The target was the acyl carrier protein AcpXL from Luteibacter: MNVSPLADHVGEQIIAIVARQTHVEPASLVPEATLKDLGISSLDAIELIFELEEHFDIHFPDEGANFESDSVGHLISAVQAALTAQSGHTGTVV

The starting design was a 66-residue minibinder: SPEMKVERFDQLSMNQARKENGGTVSEEDERHIDAIMERRERKLAAKHGVSAADLRAGRLARRAAQ

Let's begin with the site. Target residues L43, I46, I49 and F50 formed a hydrophobic strip along a helix, bordered by acids including D44, E47, E51, E53, E54 and, in a loop, D62. The binder laid two helices against it. Every structure and binding effect here was inferred by computation, and none was observed in an experiment. Each mutant carried substitutions in the best binder so far, which I'll call the template.

The first was E20D+K43Q+L44G. E20 had hydrogen-bonded to target S42, K43 had paired with target E51, and L44 had rested on target F50. According to the prediction, this mutant bound about as well as the template, which stayed. D20 kept the hydrogen bond, while the salt bridge and the leucine contact disappeared, suggesting that neither was essential.

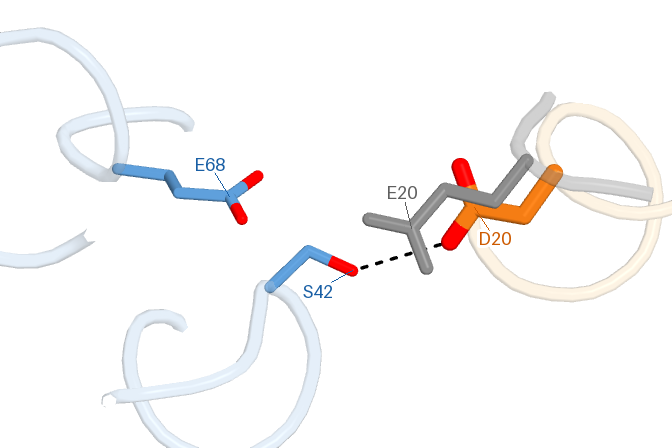
E20D beside target S42 and E68, with the old side chain gray, the new one orange and target residues blue. In every panel, a dashed line is a polar contact in that particular model; the text follows the consensus of the predictions, so the two can differ.

Q11R changed a first-helix glutamine that had no lasting contact with the target. Taken alone, it was predicted to tighten binding, and it entered the template. The arginine formed a salt bridge with target D62. Nearby contacts shifted too, but the same shifts had accompanied the previous mutant without benefit, so the new charge pair was the likelier cause.

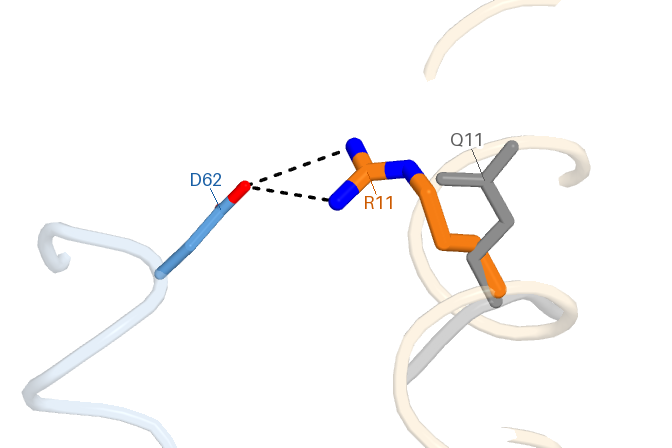
Q11R with target D62.

Next came K5Q+R8A+R11M. K5 had only grazed target F50, and R11 had paired with target D62. R8 had bridged the target's E53 and D62, leaned on its F50 and H59, and hydrogen-bonded to its F60 backbone. For this binder, modelled association was strongly disfavored relative to the template. None of the new residues held a steady contact. Dismantling the charged network probably explained the loss, though each substitution's share was unknown.

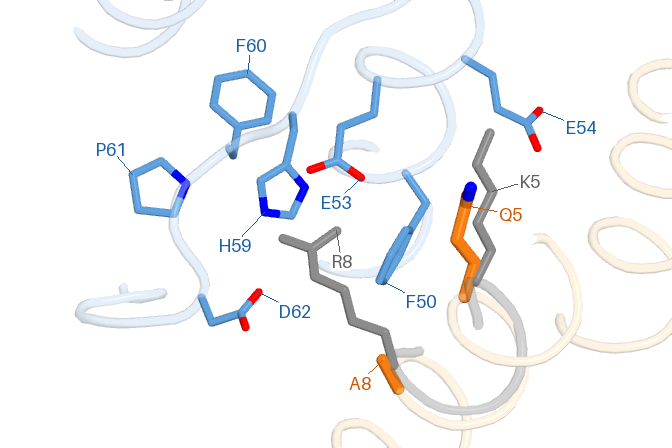
R8A and K5Q with target F50, E53, H59, F60 and D62.

On the second helix, I33K replaced an isoleucine lying against target L43. Predicted affinity was lower than the template's. The lysine hardly reached L43, and a flexible, charged side chain was presumably a poor cover for that leucine.

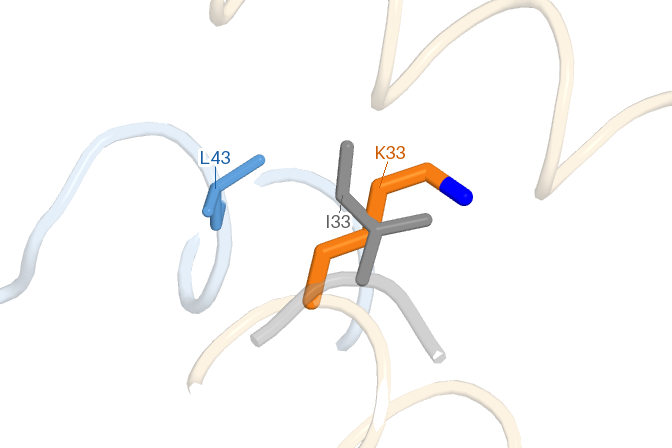
I33K with target L43.

S13L altered a serine that just brushed target L43 and I46. It was predicted to favor complex formation and was carried forward. The leucine settled against target L43, I46 and F50, while binder Q16 gained contact with target L43 and binder R40 with target E47. A longer side chain apparently filled space that serine had left open.

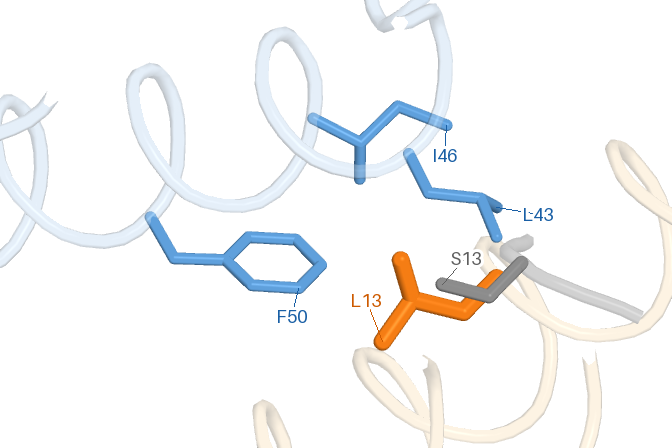
S13L with target L43, I46 and F50.

In S26P+E38D+R40I, only R40 had steadily engaged the target, lying against its E47 and F50 and forming salt bridges with its E47, E51 and E54. The resulting binder was expected to grip more firmly, and it became the template. I40 and binder K43 now met target F50, while P26 and D38 stayed off the interface. Notice that salt bridges were given up here. Isoleucine may have suited the aromatic ring better, or proline may have stiffened the binder's loop, but no mutant separated these effects.

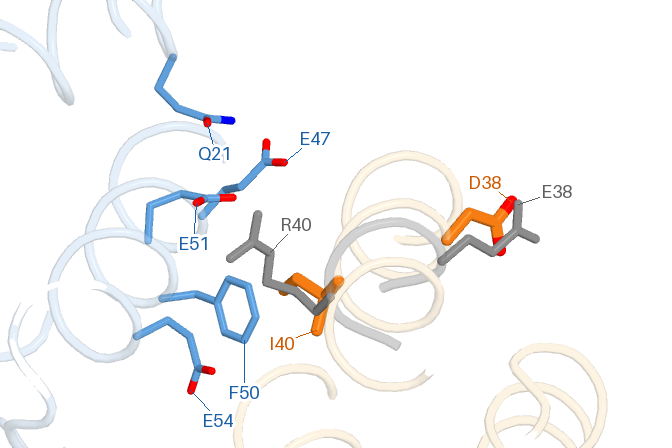
R40I and E38D with target Q21, E47, F50, E51 and E54.

R8H+Q16L+I36D involved both helices. R8 had bridged target E53 and D62, Q16 had covered target S42, L43 and I46, and I36 had sat against target L43 and E47. The prediction had this mutant binding worse than the template. L16 kept the glutamine's partners, but H8 disengaged, binder R11 lost its salt bridge, and D36 put negative charge near target D44 and E47. Lost attraction and added repulsion could both have contributed.

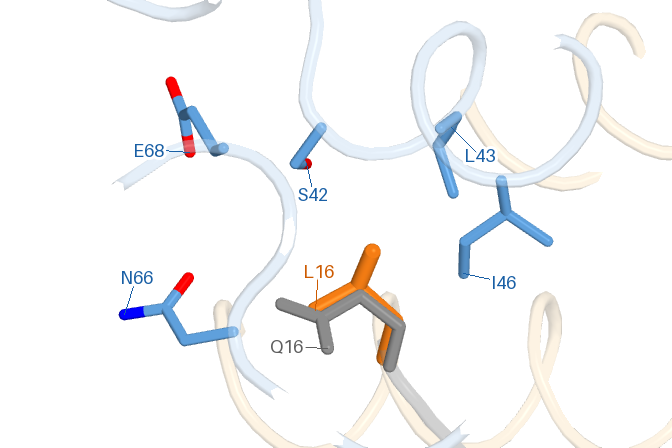
Q16L with target S42, L43 and I46.

Then came L13E+P26S+H32K. L13 had touched target L43 and I46, P26 had no partner, and H32 had touched target L43 and hydrogen-bonded to target D44. Taken together, these substitutions left predicted binding about as tight, and the template stood. E13 still reached the same residues, plausibly through its carbon stem. K32 kept the L43 contact, paired with target D44 and hydrogen-bonded to target S41, which might have offset a cost elsewhere.

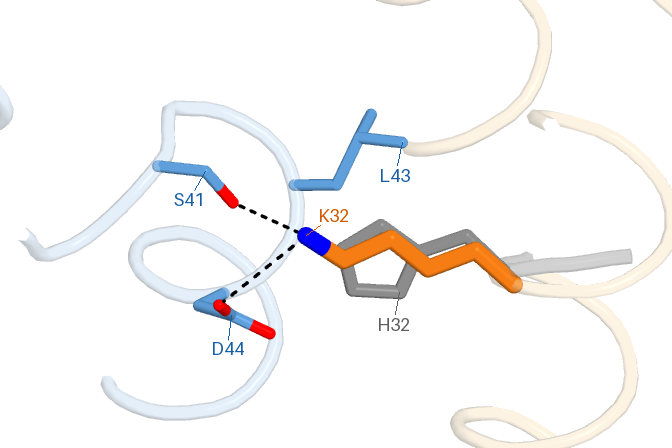
H32K with target S41, L43 and D44.

Q16H exchanged the glutamine lying across target S42, L43 and I46. Computed association was on par with the template, and the substitution was not kept. The histidine let go of L43 and hydrogen-bonded to S42, while binder E20 lost its own bond to that serine, apparently an even trade.

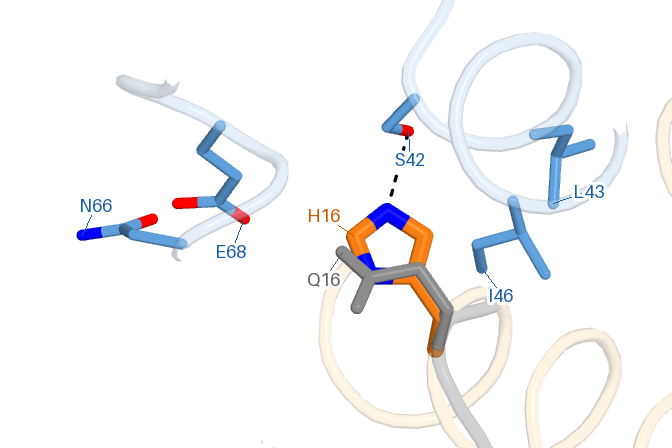
Q16H with target S42, L43 and I46.

I36F put an aromatic ring where isoleucine had met target L43 and E47. In the model, it disfavored complex formation. The ring contacted target E47 and F50, binder H32 moved from target L43 and D44 to E47, and binder R39 lost its salt bridge to E47. The extra bulk seemed to displace its neighbors.

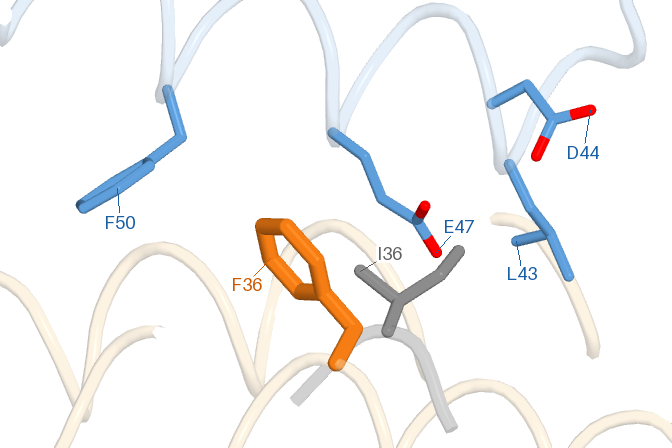
I36F with target L43, D44, E47 and F50.

L13M replaced the leucine resting on target L43 and I46. It yielded a binder expected to grip about as firmly, so leucine stayed. Methionine reached both residues and probably filled the same space, although binder Q16 slipped off target L43.

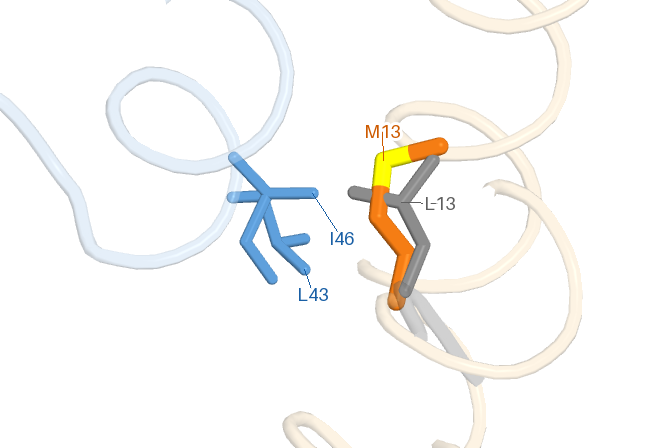
L13M with target L43 and I46.

F9Y added a hydroxyl to the ring nestled among target I46, I49 and F50. According to the prediction, it bound much like the template, which was retained. Tyrosine lost I49 but hydrogen-bonded to target E53, and the two changes may have cancelled.

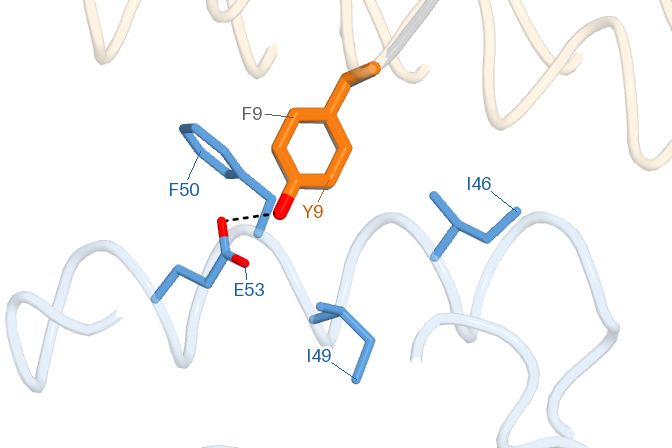
F9Y with target I46, I49, F50 and E53.

I36W returned to the isoleucine beside target L43 and E47. On its own, it was predicted to make binding far less tight. Tryptophan touched both residues and even hydrogen-bonded to E47, but binder D29 and H32 came away from target L43, and H32 lost target D44. As with phenylalanine, a large ring appeared to cost more in its surroundings than it gained directly.

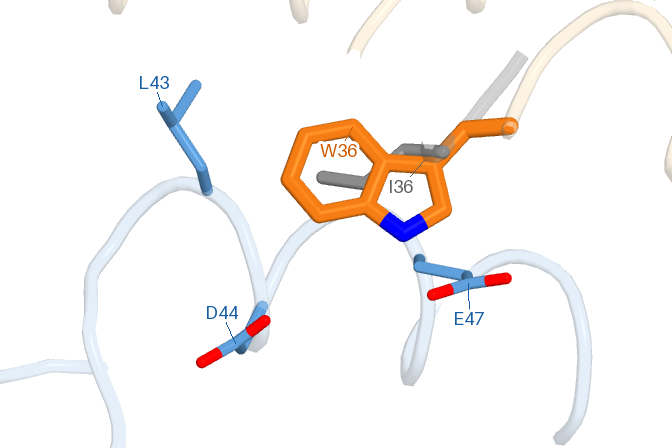
I36W with target L43, D44 and E47.

In L13F+D29S+L44E, the old residues had all touched the target's hydrophobic strip: L13 at L43 and I46, D29 at L43, and L44 at F50. Modelled association was level with the template, and nothing was carried forward. F13 also reached target E47, S29 barely met target L43, and E44 stayed on target F50 despite approaching the like-charged target E54. These positions seemed tolerant, although opposing effects could have been hidden.

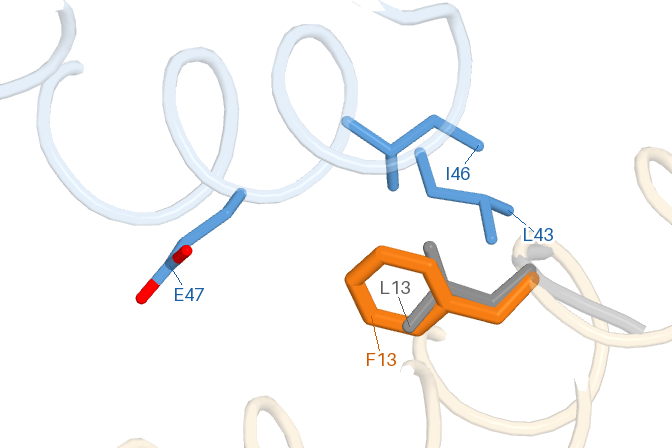
L13F with target L43, I46 and E47.

K47I removed a lysine paired with target E54. Predicted affinity was similar, and the template was unchanged. Isoleucine only skimmed E54, while binder K5 moved against that glutamate. This outlying salt bridge apparently added little.

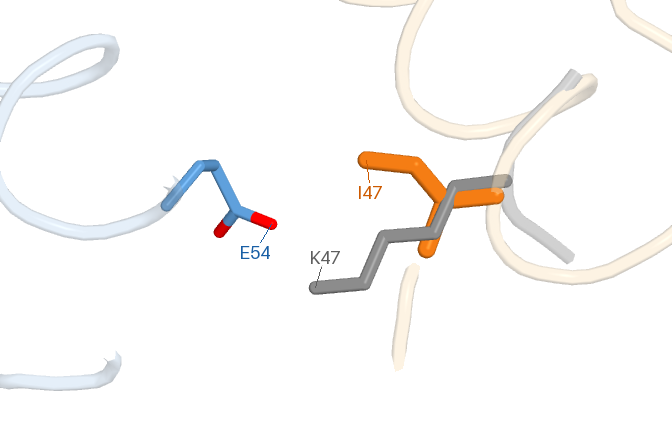
K47I with target E54.

R8L+Q16W+H32A replaced the arginine bridging target E53 and D62, the glutamine over target S42, L43 and I46, and the histidine at target L43 and D44. The combination was computed to disfavor complex formation. W16 kept the glutamine's partners, but L8 and A32 made only glancing contacts, and binder E20 lost its hydrogen bond to target S42. The result again fitted an important role for R8 without isolating it.

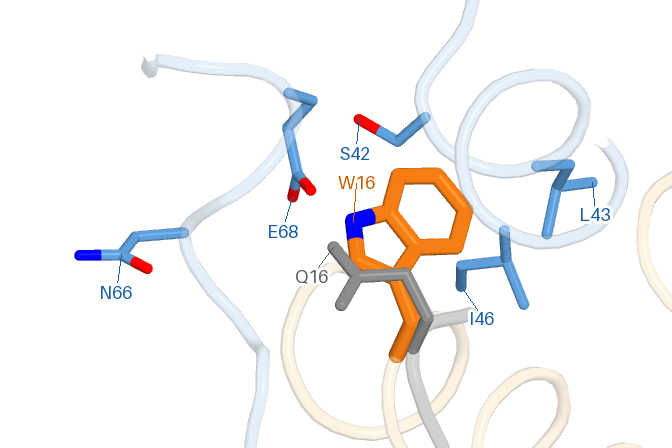
Q16W with target S42, L43 and I46.

In F9Y+R39D+I40L, F9 had touched target I46, I49 and F50, R39 had paired with target E47, and I40 had met target F50. This binder's predicted grip was about as firm as that of the template, which remained. Y9 hydrogen-bonded to target E53 and the F50 backbone, and L40 stayed on F50. D39 sat near the like charges of target E47 and E51, so either that repulsion was mild or the other substitutions compensated.

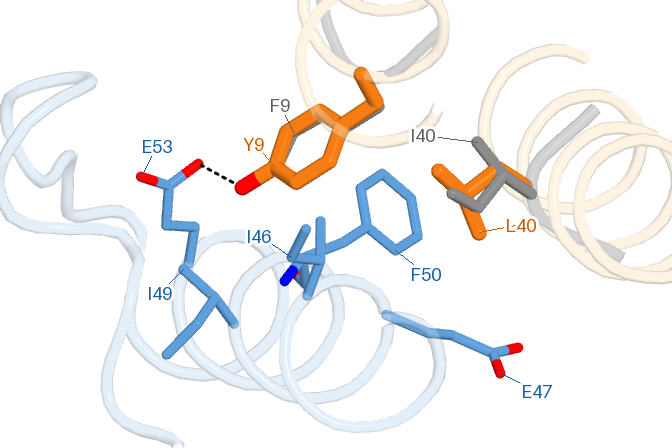
F9Y and I40L with target I46, E47, I49, F50 and E53.

E28K reversed the charge of a second-helix residue with no stable target contact. The prediction showed essentially no difference in binding, and it was not adopted. The lysine found no partner either, suggesting that positive charge needed the right placement to help.

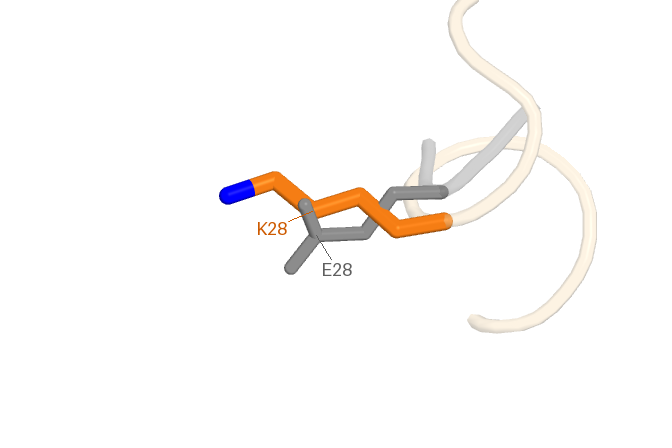
E28K, with no target residue near enough to be drawn.

The best design overall therefore carried Q11R+S13L+S26P+E38D+R40I. It was predicted to bind far better than the starting design, with a confidently modelled interface. Its sequence was: SPEMKVERFDRLLMNQARKENGGTVPEEDERHIDAIMDRIERKLAAKHGVSAADLRAGRLARRAAQ

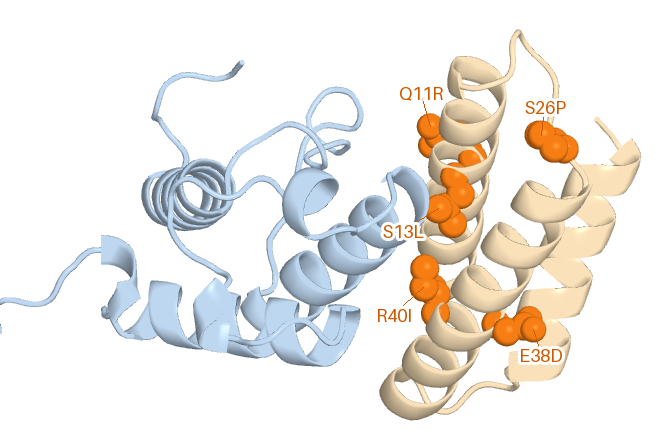
The final complex, with the target pale blue, the binder pale orange and side chains that differ from the start as orange spheres.

So what did this target want from a binder? The predictions favored a well-covered hydrophobic strip with positive charges aimed at particular acids. On the binder's first helix, that meant arginines at 8 and 11 facing target D62, with R8 also reaching target E53. Position 9 accepted phenylalanine or tyrosine over target I46 and F50, and position 13 did better with a side chain long enough to reach target L43 and I46, such as leucine or methionine. On the second helix, the predictions favored isoleucines at 33 and 36 around target L43, alongside binder H32 at target D44, and were consistent with isoleucine or leucine at 40 against target F50.

They argued against lysine at binder position 33 and bulky rings at 36 and, from combined substitutions only, against losing R8 or placing an acid at 36. The salt bridges from binder R39, K43 and K47 looked more negotiable than a close fit around target L43.